Substitutions in a nanobody designed against KdpE

The target was the transcriptional regulatory protein KdpE: MTRILVVDDDPHLLRALTIALTARGYQTNAVPDATTALQAAATHAPDLAVIDLGLPDLDGINIVESLRGWSTAPIIVLSARHDETAKINALDAGADDYVTKPFGMGELLARIRAALRRATPADEQPVITTAAFTVDLAAKRVTTAVGEVRLTPTEWHLLEILVRQPGRLVTQRQLLQEVWGPRYEKETNYLRVHLANLRRKLEPEPSQPRYLITEPGIGYRFTPDTPA

The starting nanobody, numbered sequentially along its chain, was: QLQLVESGGGLVQAGGSLRLSCTASGSVRSQGWFRQGPGKEREFVASISSDSGITYYADSVKGRFTISRDNAKNTLYLQMNSLKSEDTAVYYCYAGDLYFLRRRYAHWGKGTRVTVSS

Co-folded model of the target and the binder:
Amino acid sequence: MTRILVVDDDPHLLRALTIALTARGYQTNAVPDATTALQAAATHAPDLAVIDLGLPDLDGINIVESLRGWSTAPIIVLSARHDETAKINALDAGADDYVTKPFGMGELLARIRAALRRATPADEQPVITTAAFTVDLAAKRVTTAVGEVRLTPTEWHLLEILVRQPGRLVTQRQLLQEVWGPRYEKETNYLRVHLANLRRKLEPEPSQPRYLITEPGIGYRFTPDTPA
Amino acid sequence: QLQLVESGGGLVQAGGSLRLSCTASGSVRSQGWFRQGPGKEREFVASISSDSGITYYADSVKGRFTISRDNAKNTLYLQMNSLKSEDTAVYYCYAGDLYFLRRRYAHWGKGTRVTVSS
């Protein structure tokens, strides 16, 4: 049975989340604060955590950072609409995705399902396929309907990072750091240029990308074709 | 490869004190301690953030144990005071990886044994 840890200081929301998640067959552990959350996660390792960033005693980012010291479970954060800095910091601390308050339960459940799929051993596929292109990670090869596409080493590295984590938001800082190193973590124009080149080579409509999506002010996401 | 080396364990009388150390071979993001008593599951003891210095403690050790870091020596400490027999365990240092985009996983030390005699 899949275990979900929920951390939020709002008792009404915590109860609503517990009811909704339990109704979907999840074993839910709902806690109101950071210390209880860390103890619960250590005692009964969750398969996924949902963490509110606006906890009264501590910034929820600190929970994310602490959990990532020992846990590989997916972490989805709940954030206020206009708290872009907190979203970026949470993702940089190790969160996998976010849901903006106020939210529909359907949205949260969909993100939980997507995150759980990425966490399974089968999510390390050697080949990623979309309607527009196919990425063979083992062969380091990309093809479209018209044939093989040549990528520069930088273009390949960016694409690899994004397609290995389908649906996951990767921040500008994370991409820059991984591809060019820590000295380049603020050089966002490098990303824009190389992503534009990738889109020209891979997207059916490069100016209206379907797969390599910009999340404005935050980073980039590979959005695969919808699972059936 | 990140390596974590614990030290400072030993035999101590109830009510006594010990200081555990964990030296990391490279940069870490979040560190802490777990422990495993005889016939028990591994349990969380304490954690500290390398960026903010914020600490968390298990309820069973709060007020008795203090976690800290010496950033110059890249060494994590656990000061254990007012030790009780239930604190008898192997203490493991852990650390989170700074480069988590590939595969996030914890690094664990080999452990250091603490025995509290009555």
């Amino acid at each position: 049975m899949t275990r979900i840890l929920v951390v939020d200081d709002d008792p009404h929301l915590l109860r609503a989340l517990t009811i909704a998640l339990t109704a979907r067959g999840y074993q839910t552990n709902a806690v109101p604060d950071a210390t209880t959350a860390l103890q619960a996660a250590a005692t009964h390792a969750p398969d996924l955590a949902v963490i509110d960033l606006g906890l009264p005693d501590l910034d929820g980012i600190n929970i994310v950072e602490s959990l990532r010291g020992w846990s590989t479970a997916p972490i989805i954060v709940l954030s206020a609409r206009h708290d872009e800095t907190a979203k970026i910091n949470a993702l940089d601390a190790g969160a996998d995705d976010y849901v903006t308050k106020p939210f529909g339960m359907g949205e949260l459940l969909a993100r939980i399902r997507a995150a759980l799929r990425r966490a399974t051993p089968a999510d390390e596929q050697p080949v990623i396929t979309t309607a527009a292109f196919t990425v063979d990670l083992a062969a380091k090869r990309v093809t479209t309907a018209v044939g093989e596409v040549r990528l520069t080493p930088t273009e390949w590295h960016l694409l690899e990072i994004l397609v290995r984590q389908p649906g996951r938001l990767v921040t500008q800082r994370q991409l820059l750091q991984e591809v060019w190193g820590p000295r380049y973590e603020k050089e966002t124009n490098y990303l824009r240029v190389h992503l534009a080149n990738l889109r020209r080579k891979l997207e059916p409509e490069p100016s209206q990308p379907r797969y390599l999506i910009t999340e404005p002010g935050i980073g980039y996401r590979f959005t695969p074709d919808t699972p059936a | 490869q990140l390596q974590l080396v614990e030290s400072g364990g030993g035999l101590v009388q109830a009510g006594g004190s010990l200081r555990l150390s964990c030296t990391a071979s490279g940069s870490v993001r979040s560190q802490g301690w777990f422990r495993q008593g005889p016939g028990k599951e591994r349990e969380f003891v304490a954690s500290i953030s390398s960026d903010s210095g914020i600490t968390y403690y298990a309820d069973s050790v709060k007020g008795r144990f203090t976690i800290s870091r010496d950033n110059a020596k890249n060494t994590l400490y656990l000061q254990m005071n007012s030790l009780k027999s239930e604190d008898t365990a192997v203490y493991y240092c852990y650390a989170g990886d700074l480069y988590f985009l590939r595969r996030r996983y914890a690094h664990w030390g080999k452990g250091t044994r603490v025995t509290v005699s009555s």

All structures and effects on binding described here were computed rather than measured, and are best read as plausible estimates.

1. With Y94A+G96L, predicted binding was far weaker than for the starting design, which remained the baseline. At the base of the nanobody's CDR3 loop, Tyr94 had rested against the target's Gly69 and Trp70, while Gly96 grazed the target's Arg68 and Gly69. The mutant could not be placed reliably on KdpE. Losing the aromatic ring, crowding the target helix with leucine, or both may have been responsible.

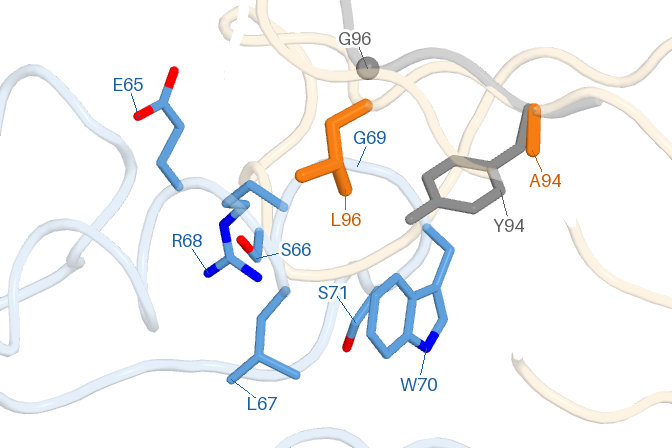
Y94A+G96L is laid onto the baseline pose near target Arg68, Gly69 and Trp70, with old side chains gray, new ones orange and target residues blue. The close-ups each come from a single predicted structure, whose polar contacts are dashed; a bond that most other predictions lack is treated as absent in the text.

2. R29V+Y99Q+R104N sent computed binding sharply down and was discarded. Arg29 in CDR1 had hydrogen-bonded to the backbone of target Asp92, which a valine side chain cannot do. In CDR3, Tyr99 had no consistent partner, and Arg104 lay against target Arg68 and near the similarly charged Arg168. Any relief of that repulsion was apparently outweighed, for no dependable complex emerged.

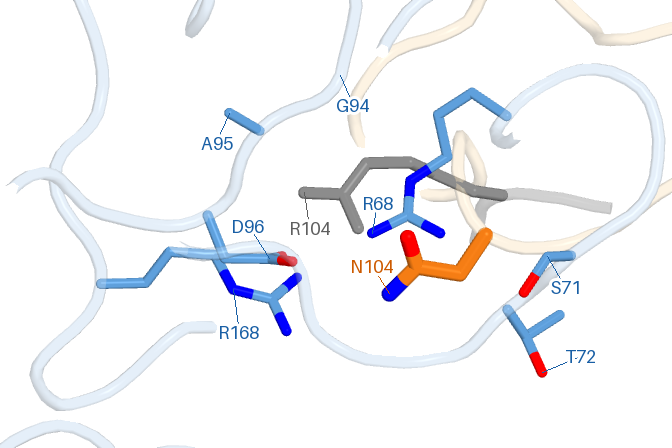
R104N is shown with target Arg68, Asp96 and Arg168.

3. The CDR3 mutant A95S+R102W was far inferior by the score, so the baseline stood. The binder's Ala95 had only brushed target Gly69, and its Arg102 had made no lasting contact, yet the mutant's position on KdpE became uncertain. The contacts did not explain so large a loss.

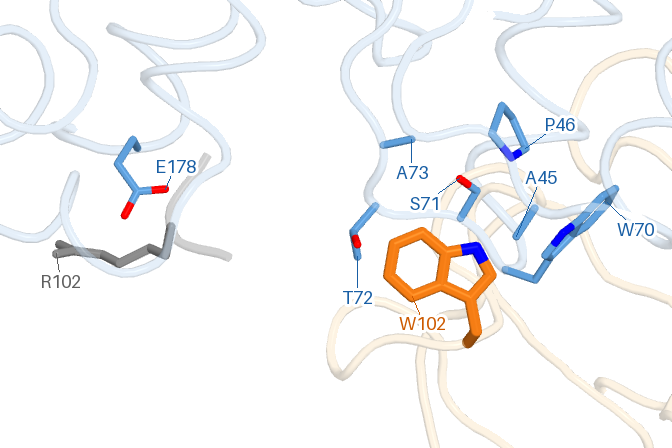
R102W is laid onto the baseline pose, with target Trp70, Thr72 and Glu178 drawn.

4. Predicted affinity fell steeply with R29M+S49K, and neither substitution was kept. The binder's Arg29 had bonded to the backbone of target Asp92, and Ser49 in CDR2 had donated a hydrogen bond to Glu65 on a target helix. No convincing binding mode remained. Methionine cannot replace arginine as a donor, and lysine, although opposite in charge to glutamate, may have been too long for the serine's place.

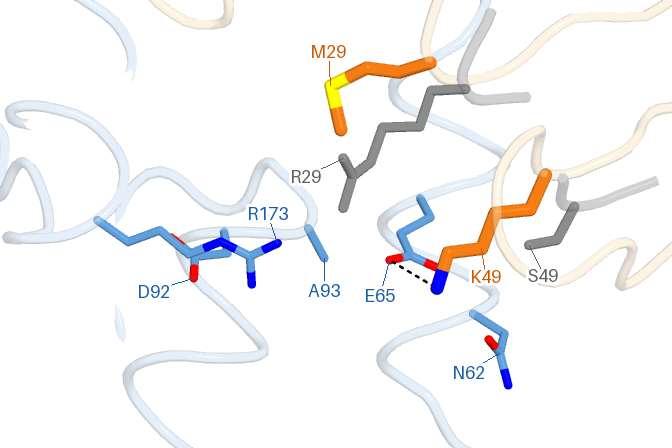
R29M+S49K is shown with target Asn62, Glu65 and Asp92.

5. For S47G+Y56A, predicted affinity was much lower, leaving the baseline unchanged. These positions flank CDR2. The binder's Ser47 had made only glancing contact with target Leu38 and Ser66, whereas its Tyr56 had lain across target Ala34, Leu38, Leu58, Asn62 and Ser66. The mutant had no well-defined placement. Removal of a ring that spanned neighboring helices seemed the likelier cause, although this pair did not isolate it.

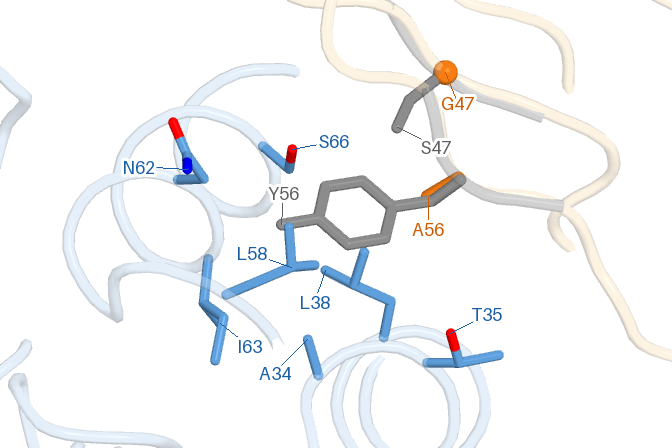
S47G+Y56A is laid onto the baseline pose beside target Ala34, Leu38, Asn62 and Ser66.

6. With D51S+I54T, predicted binding was stronger, and this mutant became the baseline. In CDR2, Asp51 had held a negative charge close to target Glu65; serine instead hydrogen-bonded to that glutamate through both side chain and backbone. Thr54 preserved the isoleucine's packing against target Asn62 and added a hydrogen bond to it. Elsewhere, the backbone of binder Asp59 gained a bond to target Gln39. Small hydroxyl side chains plausibly suited this polar patch, though the share due to each was unknown.

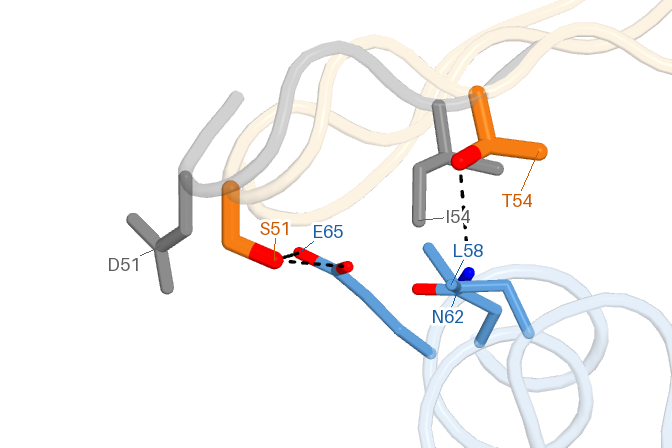
D51S+I54T is shown with target Leu58, Asn62 and Glu65.

7. Y56K made predicted binding far weaker than that of the new baseline and was dropped. The binder's tyrosine had covered target Ala34, Leu38 and Asn62, and with lysine the complex could no longer be modelled with confidence. This single substitution showed that position 56 mattered in itself, presumably because a flexible, charged chain replaces a flat ring poorly on a partly nonpolar surface.

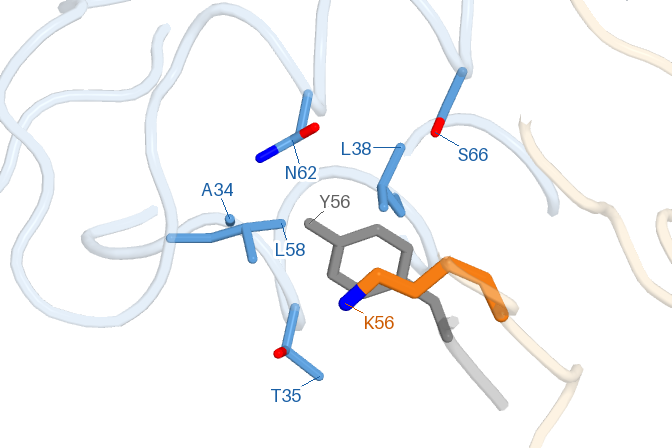
Y56K is shown with target Ala34, Leu38 and Asn62.

8. Computed binding went far down with S50K+Y56E+L101Q, which was set aside. In the baseline, binder Ser50 had hydrogen-bonded to target Glu65, Tyr56 had lain on target Ala34, Leu38 and Asn62, and Leu101 in CDR3 had touched target Val170, Gln174 and Glu178. The mutant found no clear orientation. Loss of the tyrosine may have sufficed, so little could be concluded about the other substitutions.

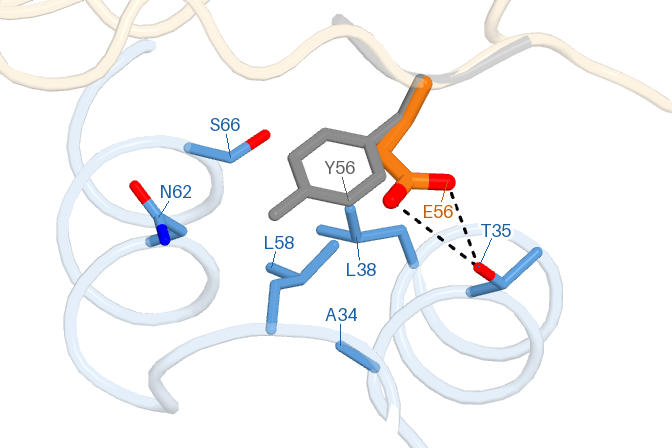
Y56E is shown beside target Ala34, Leu38 and Asn62.

9. Y105E was superior by the score and joined the baseline. Near the end of CDR3, the tyrosine had just skimmed target Thr72, and glutamate did the same, so direct contacts did not account for the gain. One possibility was that an acidic residue tempered the positive charge of the binder's adjacent Arg102, Arg103 and Arg104.

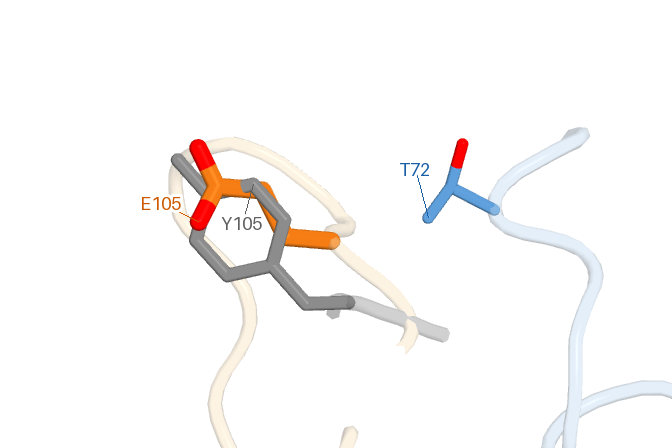
Y105E is shown with target Thr72.

10. Predicted affinity fell greatly with S49R, and serine was retained. The binder's Ser49 had hydrogen-bonded to target Glu65. Arginine could in principle form a salt bridge there, but no trustworthy complex was obtained. Together with the earlier mutant containing lysine at this position, the result suggested that a compact fit mattered more than complementary charge.

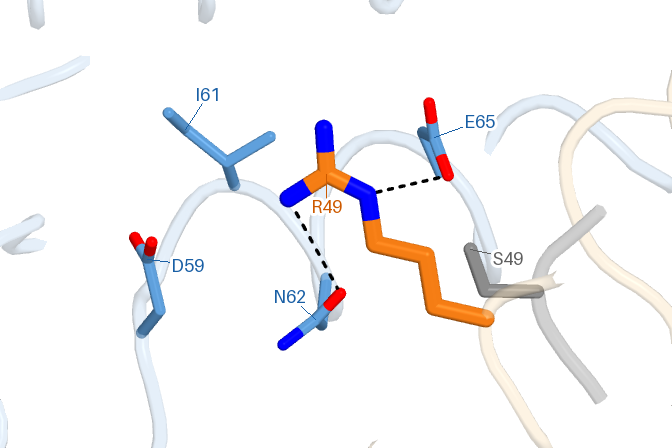
S49R is shown with target Asp59, Asn62 and Glu65.

11. T54Q+Y99N left computed binding about the same and was not carried forward. The binder's Gln54 still lay against target Asn62 but lacked the threonine's hydrogen bond. In CDR3, Asn99 bonded to target Glu178, whereas tyrosine had merely grazed target Gln177, and Phe100 gained contact with target Ala93. The gains and the loss may have cancelled, or each may have mattered little.

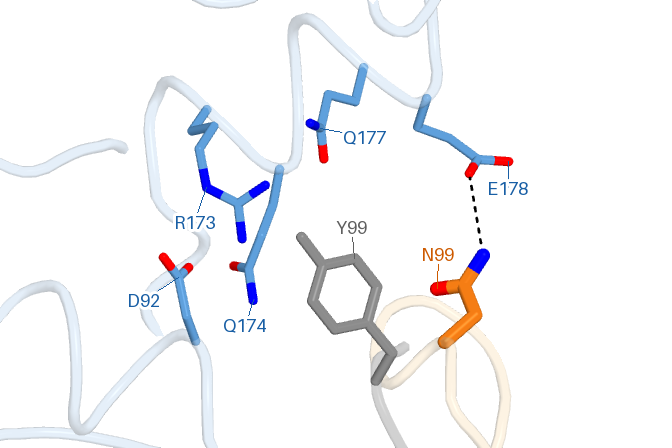
Y99N is shown with target Gln174, Gln177 and Glu178.

12. With G96A, predicted affinity was essentially unchanged, and the baseline kept glycine. The binder's Gly96 had scarcely reached target Arg68 and Gly69, while alanine settled against Gly69. There was apparently room for a methyl group at this position, but filling it brought no clear benefit.

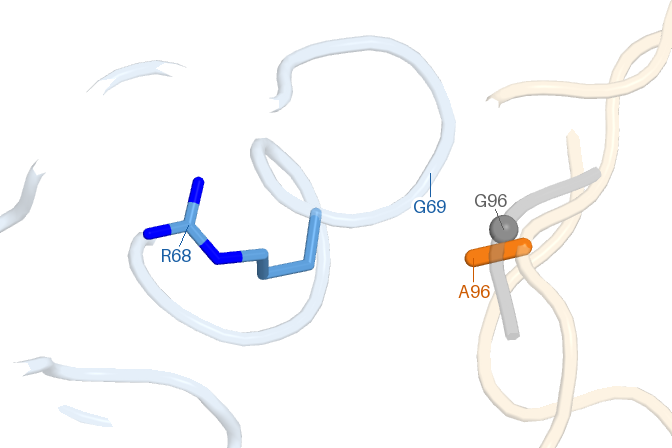
G96A is shown with target Arg68 and Gly69.

13. Y56A+F100Y proved far inferior by the score and was rejected. In this baseline, binder Tyr56 had packed against target Ala34, Leu38, Asp59 and Asn62, hydrogen-bonding to Asp59 and Asn62; alanine only brushed target Leu38, Leu58 and Ser66. The binder also lost the packing of its Ser30 on target Glu65 and the contacts of its Ala58 and Asp59 with target Gln39. In CDR3, Tyr100 traded phenylalanine's contact with target Gln174 for packing on target Gly94 and Arg168 and a hydrogen bond to the latter, while binder Arg29 gained a bond to the backbone of target Ala93. These additions apparently could not make up for the missing ring at position 56.

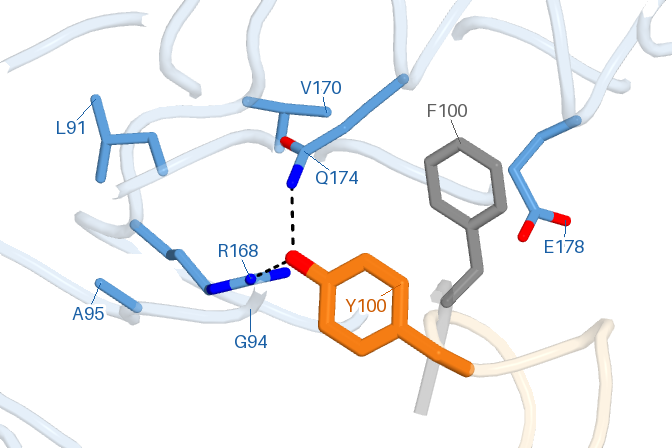
F100Y is shown with target Gly94, Arg168 and Gln174.

14. For S51N+Y56E, predicted binding was much weaker, and the baseline held. The substitutions removed the binder's Ser51 hydroxyl, which had bonded to target Glu65, along with the packing and hydrogen bonds of its Tyr56. The resulting arrangement was too uncertain to interpret. Glutamate may have been repelled by target Asp59, but loss of the ring was the explanation common to alanine, lysine and glutamate here.

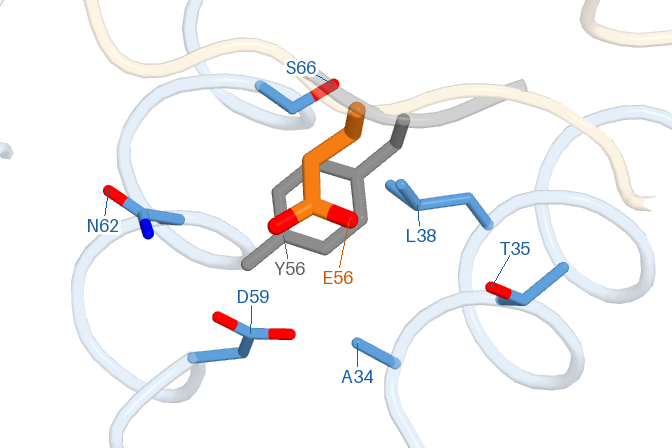
Y56E is shown with target Leu38, Asp59 and Asn62.

15. Predicted affinity rose with S30G+F100Q+L101N, which became the baseline. In CDR1, Ser30 had pressed against target Glu65 and bonded to its backbone, whereas glycine touched that helix only lightly. In CDR3, Gln100 had no regular partner in place of phenylalanine's contact with target Gln174, and Asn101 rested on target Glu178 where leucine's backbone had bonded to target Gln165. Elsewhere, binder Ser51 lost its hydrogen bond to target Glu65, but binder Arg29 formed a salt bridge with that glutamate, and binder Tyr94 bonded to target Ser66. The benefit may therefore have come from a rearrangement, and could not be assigned to any one substitution.

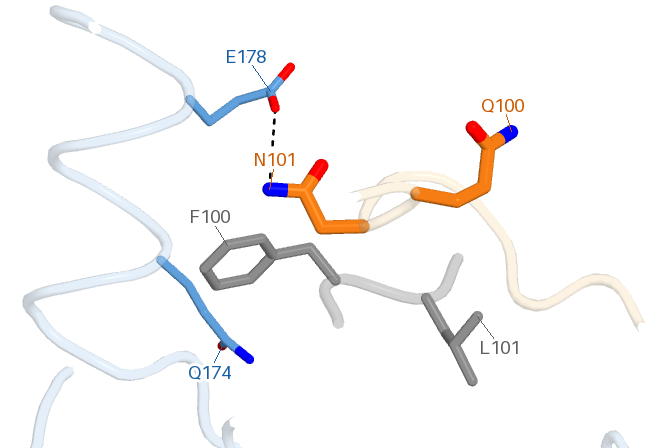
F100Q+L101N is shown with target Gln174 and Glu178, the old binder laid onto the new pose.

The best design overall carried S30G+D51S+I54T+F100Q+L101N+Y105E. Its predicted affinity was far higher than that of the start, and its interface was modelled with confidence. Its sequence was: QLQLVESGGGLVQAGGSLRLSCTASGSVRGQGWFRQGPGKEREFVASISSSSGTTYYADSVKGRFTISRDNAKNTLYLQMNSLKSEDTAVYYCYAGDLYQNRRREAHWGKGTRVTVSS

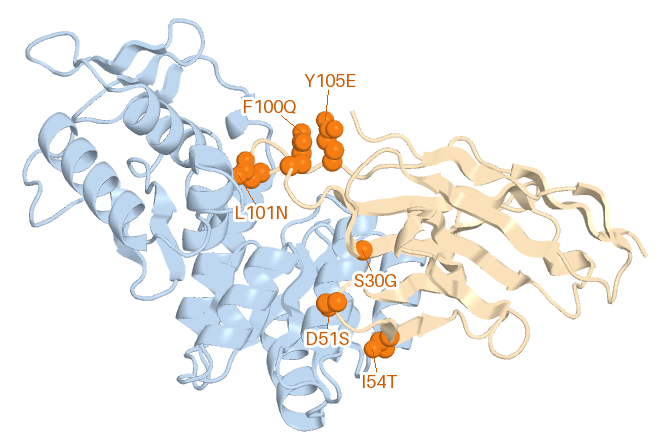
The whole final complex is shown with KdpE pale blue, the nanobody pale orange and the side chains that differ from the start as orange spheres.

The predictions favored a binder that laid aromatic side chains across the KdpE helices bearing Ala34 to Ala42 and Asn62 to Trp70. Binder Tyr56 had the strongest support, with a ring for target Ala34 and Leu38 and hydrogen bonds to target Asp59 and Asn62. The binder's Phe34, Tyr94, Ala106 and Trp108 gathered around target Trp70, and its Phe44 met target Leu38 and Gln39, although none of these was tested alone.

Facing target Asn62 and Glu65, the predictions favored small, neutral hydrogen-bonding residues in CDR2, notably Ser49, with serine and threonine preferred as a pair at positions 51 and 54. The final salt bridges came from the other loops, joining binder Arg29, Arg103 and Arg104 to target Glu65, Glu124 and Asp96, respectively. Glutamate was preferred to tyrosine at binder position 105, and positions 100 and 101 did not need hydrophobic side chains, at least alongside Gly30. The choices to avoid in the binder were removing the Tyr56 ring, putting a long basic residue at position 49 and, less certainly, replacing Arg29 or Tyr94 or leaving an acidic residue beside target Glu65.